Side-chain changes in an antibody Fv modelled against a Catenibacterium single-stranded DNA-binding protein

The site on this single-stranded DNA-binding protein from Catenibacterium posed a mixed chemical problem: nonpolar side chains lay exposed on its strands, bordered by loops bearing charges of both signs. A binder had to cover the former without leaving the latter buried and unpaired. All structures and effects on binding described here were computed from models of the complex, and none was measured.

Target sequence: MYNQVFLVGRLAQMPDYEIINNYRKDALIHIMVYRPFDEVKGCRDYDLVPIILWRGLAEMINDTCHVGSVIAVKGRLNDLEDKPDYQGYRVMSVRAESFEVLDEKLKELQKPLTM

Starting Fv: VH: EVKLQESGPSLVKPSQTLSLTCSVTGDSIMRHSWSWIRQFPGNRLEYMGFVISDEVNDYNPSLKSRISITRDTSKNQYYLDLNSVTTEDTAVYYCANLNLGYWGQGTTVTVSS VL: DIELTQSPATLSVTPGNSVSISCRASQSLRFAEDSYLLFWYQQKSHESPRLLIKYSKNLKSGIPSRFSGSGSGTDFTLSINSVETEDLAVYFCQQGRKAPYTFGGGTKLEIK

Predicted complex (target, then binder):
Amino acid sequence: MYNQVFLVGRLAQMPDYEIINNYRKDALIHIMVYRPFDEVKGCRDYDLVPIILWRGLAEMINDTCHVGSVIAVKGRLNDLEDKPDYQGYRVMSVRAESFEVLDEKLKELQKPLTM
Amino acid sequence: EVKLQESGPSLVKPSQTLSLTCSVTGDSIMRHSWSWIRQFPGNRLEYMGFVISDEVNDYNPSLKSRISITRDTSKNQYYLDLNSVTTEDTAVYYCANLNLGYWGQGTTVTVSS
Amino acid sequence: DIELTQSPATLSVTPGNSVSISCRASQSLRFAEDSYLLFWYQQKSHESPRLLIKYSKNLKSGIPSRFSGSGSGTDFTLSINSVETEDLAVYFCQQGRKAPYTFGGGTKLEIK
Repeated sequence: MYNQVFLVGRLAQMPDYEIINNYRKDALIHIMVYRPFDEVKGCRDYDLVPIILWRGLAEMINDTCHVGSVIAVKGRLNDLEDKPDYQGYRVMSVRAESFEVLDEKLKELQKPLTM
Repeated sequence: EVKLQESGPSLVKPSQTLSLTCSVTGDSIMRHSWSWIRQFPGNRLEYMGFVISDEVNDYNPSLKSRISITRDTSKNQYYLDLNSVTTEDTAVYYCANLNLGYWGQGTTVTVSS
Repeated sequence: DIELTQSPATLSVTPGNSVSISCRASQSLRFAEDSYLLFWYQQKSHESPRLLIKYSKNLKSGIPSRFSGSGSGTDFTLSINSVETEDLAVYFCQQGRKAPYTFGGGTKLEIK
């Protein structure tokens, strides 16, 4: 069975530990993913993609990222269990399996040569 | 404890640029996305936009041609510039983090001749 | 844009009684199973908004337990059990599901 999503984008929010600690075992973040070309005027040129993180990944993001960090996310598309979807649409979410912080690599490549 | 404080002029003339500063203490500005929200007479709240990096932001499409939100991580501040203001831009302006519910005290800006 | 319609616009209550405030969204606010990007704020006169409820039902730390949130999909409710005089304020719902984020028109709670 194949179900994989790969996204590269900028972290738009950090995980909310009040929610993880008190209410749910997972956290929500968004990443901002730029579209590959300009769309019609007045439209956004990016998508704010919601990503669901279980606690371990949320801790890793909190420890290694900041808002604006460029991250690569590997995950899965899962349906949201909205059984009474009359219109046949299902709301899908991305559940993260892993991520990689790309900022540090970009900083190293962009540094001027030093003596 | 994270605290936000707006600063800038309280009176701006029509056609000028409204420029506001939000100073953040208690945490690094790099830990959160930072928004500007305004409240018109009559209580209506309007999301204006947020900033997440030096070059990356989200703007309300209704303001897109006139708004710029930027940040300076070395000063732990972020900024609003709203160009070509009219009397309809008279409002209380808040800096905020909507995800965690941090809000400044708000600053009243009147656009008048 | 996702529109949020609050009702009633004004609500008068005697202290000790309970009230409910409705917020209806023009689109579903669901982002996960039983999770909705709907937030409730309280704004007292001459103050900034104060976050009460996250994700439709999760009470923010430090908020009195007499406040609660419920609802699903497009229909949400803020409830205040045993209203106190300090609860005099305007209450707003806010959606975080789709930018531009939007607010309800507010509900003014008056204390008799």

Numbering is sequential along each chain. Binder residues are labelled heavy or light, and all others belong to the target. Each mutant was made from, and compared with, the current lead, initially the starting Fv.

Heavy p.Met30Thr replaced a CDR-H1 methionine that lay against target His66 and shared a backbone hydrogen bond with Val67. Predicted binding was stronger, and the mutant became the current lead. Threonine kept the hydrogen bond without the His66 contact, suggesting that the long side chain was dispensable, although the contacts did not explain the gain.

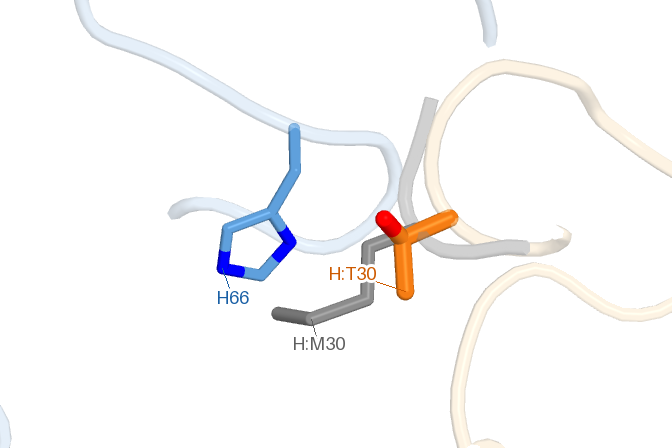
Heavy p.Met30Thr beside His66, with the old side chain gray, the new one orange and target residues blue. In every panel, a dashed line is a polar contact in that particular model; the text follows the consensus of the predictions, so the two can differ.

Light p.Lys60Met removed a CDR-L2 charge that only grazed target Glu18. Predicted binding was much weaker. Methionine found no stable partner, light Lys54 stopped packing against Glu18, and heavy Arg31 and Ser33 lost hydrogen bonds to the target backbone. The positive charge may have helped seat the Fv beside this acidic loop.

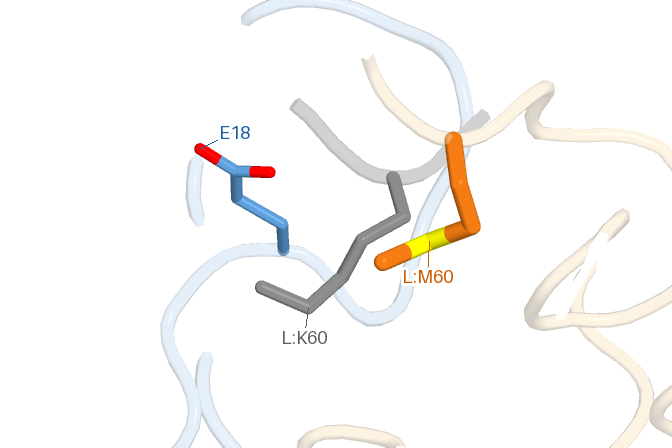
Light p.Lys60Met near target Glu18.

Heavy p.Ser33His altered a serine hydrogen-bonded to the backbone of target Ala12. The result was far weaker predicted binding, and the complex could not be modelled reliably. An imidazole ring was probably too large for a position so near the target backbone.

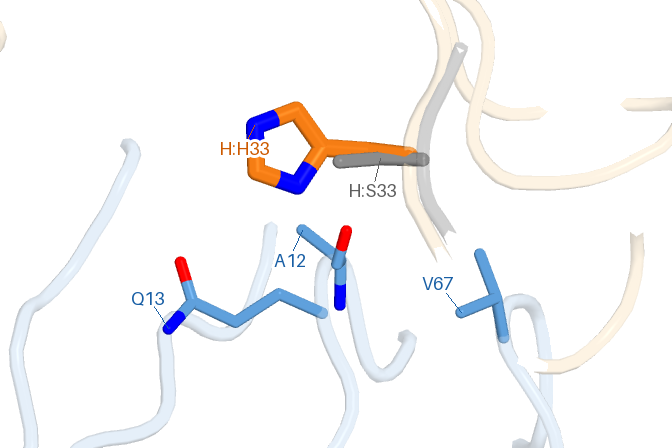
Heavy p.Ser33His overlaid on the current lead's pose, with target Ala12, Gln13 and Val67.

Heavy p.Ser33Ile/p.Phe50Gln/p.Asp58Trp changed that serine, a phenylalanine resting on target Met32 and Leu48, and an aspartate that formed a salt bridge with Arg44 and a hydrogen bond with Tyr46. Predicted binding became much weaker, with no dependable placement of the Fv. Crowding, lost nonpolar contact and the missing charge could each have contributed.

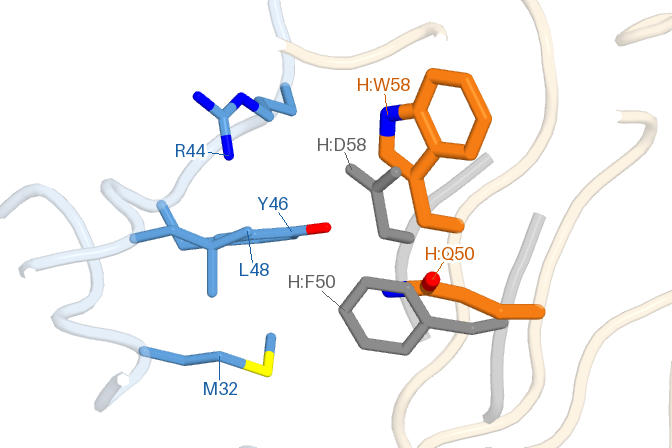
Heavy p.Phe50Gln/p.Asp58Trp with target Met32, Arg44, Tyr46 and Leu48.

In heavy p.Arg31Phe, the outgoing arginine had made hydrogen bonds to target Asn62 and to the backbones of Asn62 and Cys65. This mutant was predicted to bind far more weakly, and its pose was uncertain. A rigid ring with no hydrogen-bond donors presumably suited this polar spot poorly.

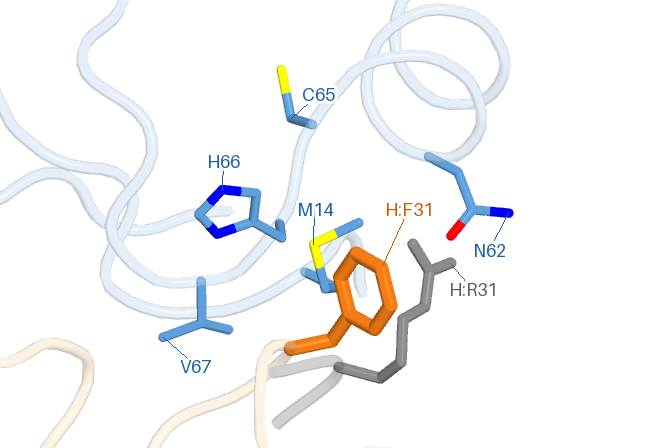
Heavy p.Arg31Phe superimposed on the current lead's pose, with target Met14, Asn62, Cys65, His66 and Val67.

Heavy p.Val56Tyr enlarged a CDR-H2 residue nestled against target Arg10 and Met32. Much weaker predicted binding followed, without a trustworthy model of the complex. The space that held valine probably could not accept an aromatic ring.

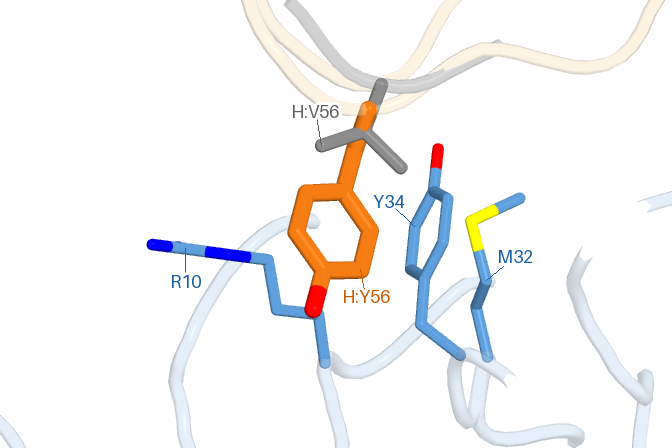
Heavy p.Val56Tyr with target Arg10, Met32 and Tyr34.

Heavy p.Phe50Tyr added a hydroxyl to the ring lying on target Met32 and Leu48. Predicted binding was far weaker, and no convincing pose emerged. The hydroxyl may have clashed, or been buried among nonpolar groups without a partner.

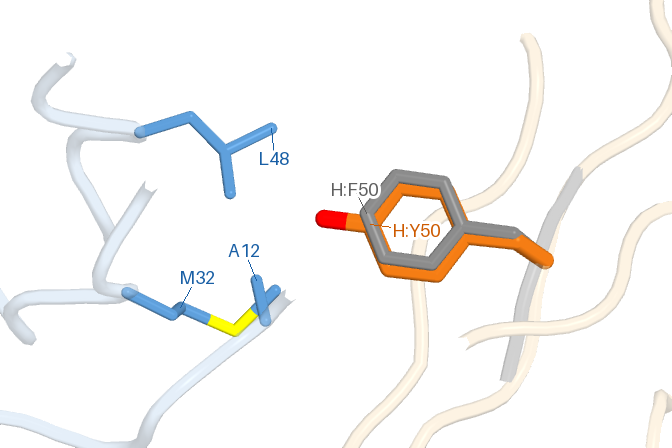
Heavy p.Phe50Tyr placed on the current lead's pose, with target Ala12, Met32 and Leu48.

Heavy p.Phe50Asn/light p.Lys54Arg/light p.Pro100Asp changed the same phenylalanine, a framework lysine paired with target Asp16 and Glu18, and a proline at the edge of Arg44. Predicted binding was weaker. Light Arg54 kept both salt bridges and light Asp100 remained marginal, while heavy Asn50 held no lasting contact. Despite new packing by heavy Pro61 and light Ala99, loss of the ring seemed the likeliest cause, though it was not tested separately.

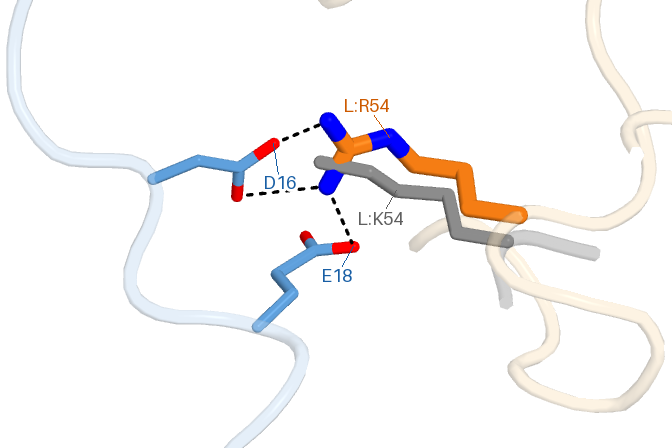
Light p.Lys54Arg with target Asp16 and Glu18.

Light p.Ala99Leu extended a CDR-L3 residue whose backbone was hydrogen-bonded to target Arg44. Predicted binding grew stronger, making this the current lead. Leucine retained the bond and packed against Arg44 and Leu48. The added nonpolar contact apparently outweighed two losses, the hydrogen bond from heavy Ser33 to Ala12 and the contact of heavy Phe50 with Leu48.

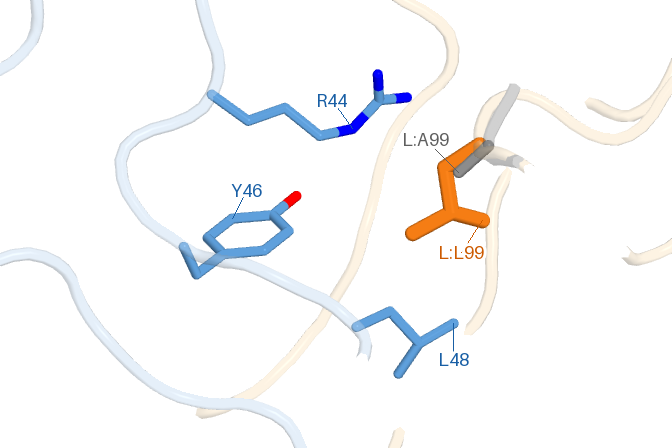
Light p.Ala99Leu with target Arg44, Tyr46 and Leu48.

Light p.Ser35Asn concerned a CDR-L1 serine that brushed target Ile20. Predicted binding was essentially unchanged, and the current lead stood. Asparagine formed a hydrogen bond to the Ile20 backbone, which may have done little more than replace one to water.

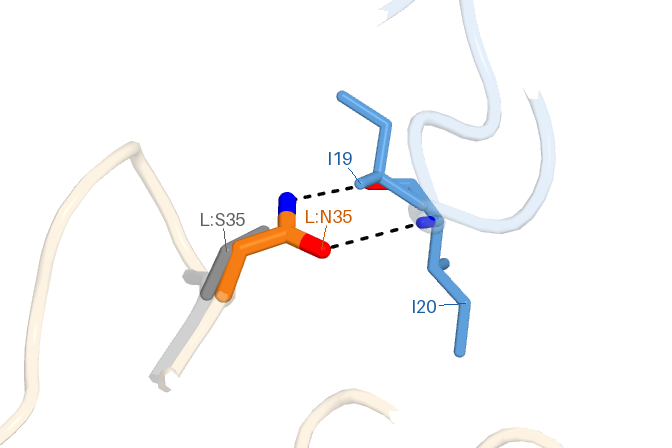
Light p.Ser35Asn with target Ile19 and Ile20.

Heavy p.Asp58Ser removed the carboxylate that engaged target Arg44 and Tyr46. The mutant showed weaker predicted binding. Serine only skimmed Met32 and Tyr46, and heavy Pro61 lost its contact with Arg44, although light Tyr101 gained one with Leu48. A short, neutral side chain apparently could not replace the salt bridge and hydrogen bond.

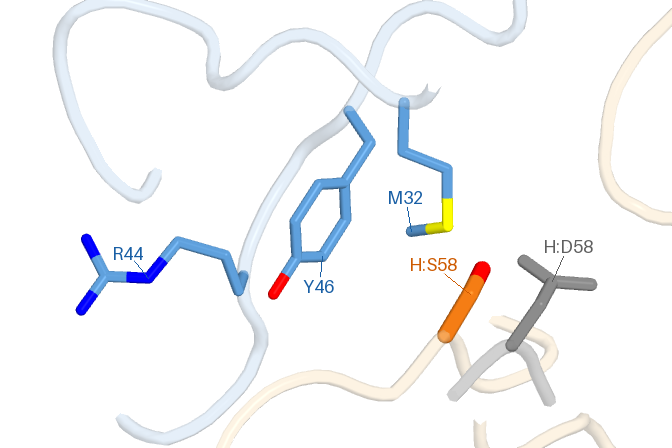
Heavy p.Asp58Ser with target Met32, Arg44 and Tyr46.

Light p.Arg30Ala/p.Ser35Asn/p.Leu37Phe changed three CDR-L1 residues: an arginine lying on target Leu80 and Val91, the serine near Ile20, and a leucine against His30. Predicted binding was stronger, and all three changes entered the current lead. Light Phe37 spanned Leu28, His30 and Pro50, light Asn35 both hydrogen-bonded to and packed against Ile20, and light Ala30 made little contact. Light Asp34 also gained a salt bridge with Lys83. The ring's wider coverage was a plausible source of the gain, but only the asparagine had been tested alone, with a neutral result.

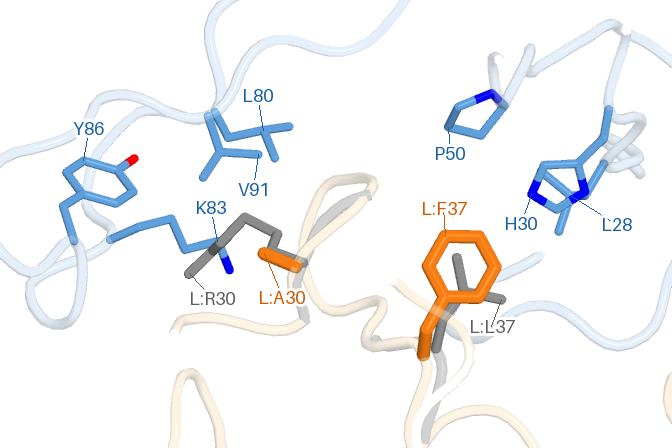
Light p.Arg30Ala/p.Leu37Phe with target Leu28, His30, Pro50, Leu80, Lys83, Tyr86 and Val91.

Heavy p.Ser53Gly removed a side chain in faint contact with target Gly68. Predicted binding stayed about level, so the change was not kept. Glycine made no persistent contact, heavy Ile52 took over from heavy Val56 against Met32, and light Glu33 came near the like-charged Glu81. The serine seemed to contribute little.

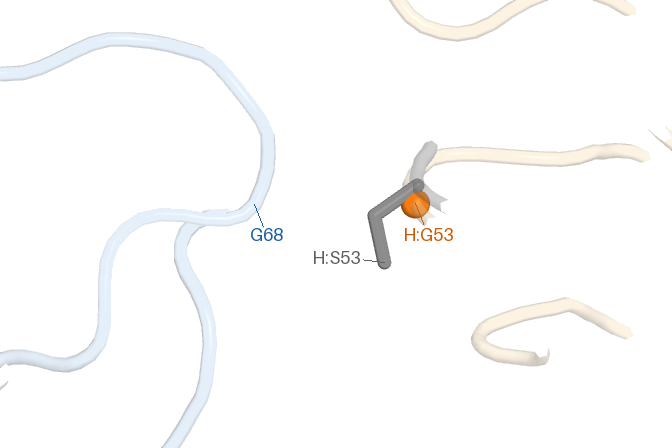
Heavy p.Ser53Gly near target Gly68.

Heavy p.Asn57Ala shortened a residue on the fringe of target Met32 and Tyr46. There was no appreciable shift in predicted binding, and the current lead remained. Alanine still grazed Tyr46, while heavy Thr30 and Ile52 picked up contacts with His66 and Met32, respectively. The amide was probably dispensable.

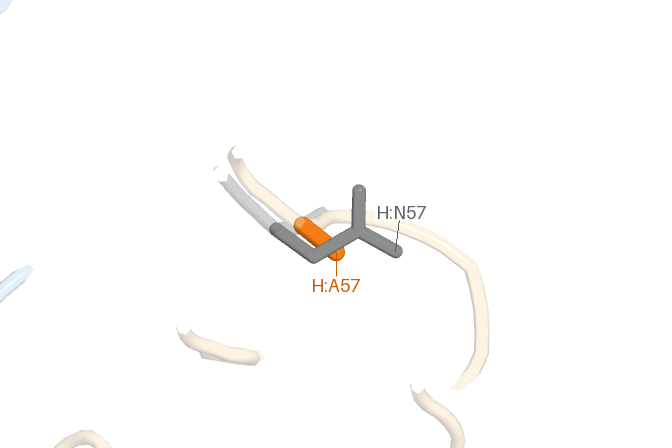
Heavy p.Asn57Ala, with no target residue near enough to draw.

Heavy p.Ser53Arg/light p.Ser28Thr/light p.Phe31Trp replaced two serines, marginally touching target Gly68 and Val91, respectively, and a phenylalanine set against Ile19, Leu28 and Ile52. Predicted binding was comparable, and the mutant was set aside. Light Trp31 covered the same three residues, light Thr28 stayed peripheral, and heavy Arg53 packed against Arg10, bringing two positive charges together. Small gains and losses may have cancelled.

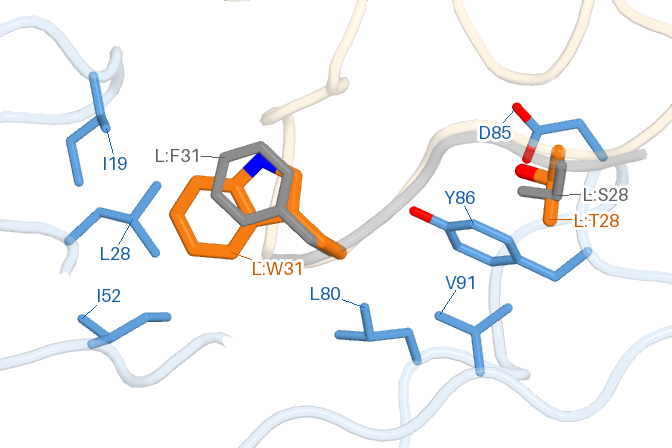
Light p.Ser28Thr/p.Phe31Trp with target Ile19, Leu28, Ile52, Leu80, Asp85, Tyr86 and Val91.

Light p.Tyr55Leu exchanged a CDR-L2 tyrosine that hydrogen-bonded to target Asp16 and packed against Asp16, Glu18, Ile19 and Leu28. Predicted binding became weaker. Leucine reached only Ile19, light Asn58 lost its packing against Ile20, and light Lys60 lost a salt bridge it had by then formed with Glu18. Tyrosine probably suited this boundary by offering a ring to the nonpolar residues and a hydroxyl to the aspartate.

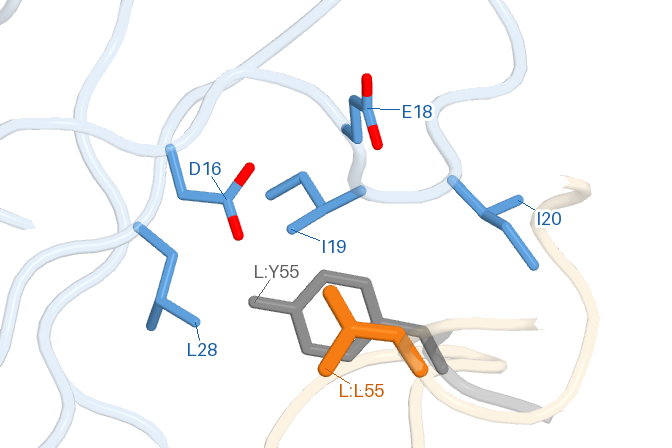
Light p.Tyr55Leu with target Asp16, Glu18, Ile19, Ile20 and Leu28.

Heavy p.Val56Asn/heavy p.Asn99Phe/light p.Asp34Gly changed the valine on target Arg10 and Met32, a CDR-H3 asparagine loosely adjoining Gln13 and Asp16, and an aspartate bonded to Asn21 and Lys83. Predicted binding scarcely moved, and the current lead was retained. Heavy Asn56 hydrogen-bonded to Arg10 and Tyr34, heavy Ile52 met Met32, and the heavy Asn57 backbone bonded to Tyr46. Heavy Phe99 stayed peripheral, and light Gly34 gave up both polar interactions. These effects may have offset one another, and the tolerance of asparagine suggested that size mattered more than polarity at heavy position 56.

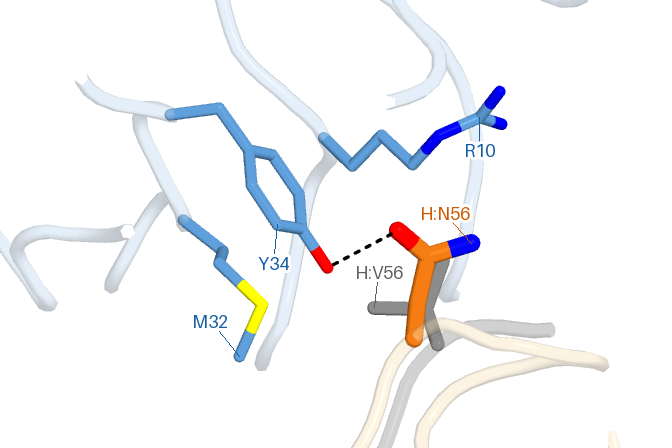
Heavy p.Val56Asn with target Arg10, Met32 and Tyr34.

The best design overall carried heavy p.Met30Thr and light p.Arg30Ala/p.Ser35Asn/p.Leu37Phe/p.Ala99Leu. Its interface was modelled with confidence, and its predicted binding was much stronger than that of the starting Fv.

Final Fv: VH: EVKLQESGPSLVKPSQTLSLTCSVTGDSITRHSWSWIRQFPGNRLEYMGFVISDEVNDYNPSLKSRISITRDTSKNQYYLDLNSVTTEDTAVYYCANLNLGYWGQGTTVTVSS VL: DIELTQSPATLSVTPGNSVSISCRASQSLAFAEDNYFLFWYQQKSHESPRLLIKYSKNLKSGIPSRFSGSGSGTDFTLSINSVETEDLAVYFCQQGRKLPYTFGGGTKLEIK

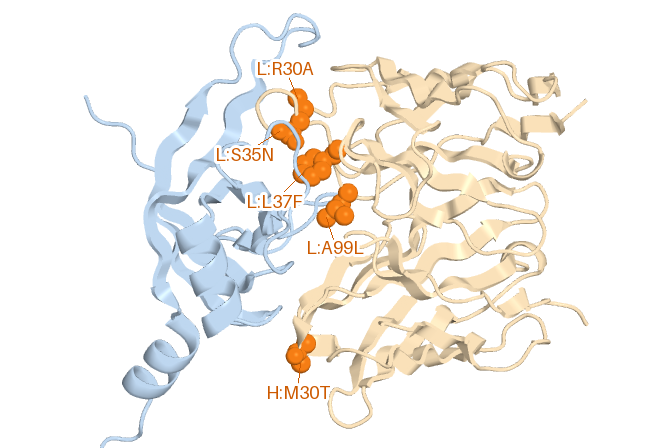
The final complex, with the target pale blue, the binder pale orange and side chains that differ from the start as orange spheres.

The predictions favored nonpolar cover for the target's strands: heavy Phe50 on Met32, light Leu99 on Leu48 and Arg44, light Phe37 across Leu28, His30 and Pro50, and an aromatic at light position 31 over Ile19, Leu28 and Ile52. At the loops they favored complementary charge, with heavy Asp58 facing Arg44 and positive residues at light positions 54 and 60 facing the Asp16 and Glu18 pair, alongside light Tyr55. Threonine sufficed at heavy position 30, where the backbone bonded to Val67. Arginine was preferred to phenylalanine at heavy position 31, although in the final model it only packed against Met14. The changes to avoid, by these predictions, were bulky residues at heavy positions 33 and 56, polar groups at heavy position 50, and loss of the charge at heavy position 58 or light position 60.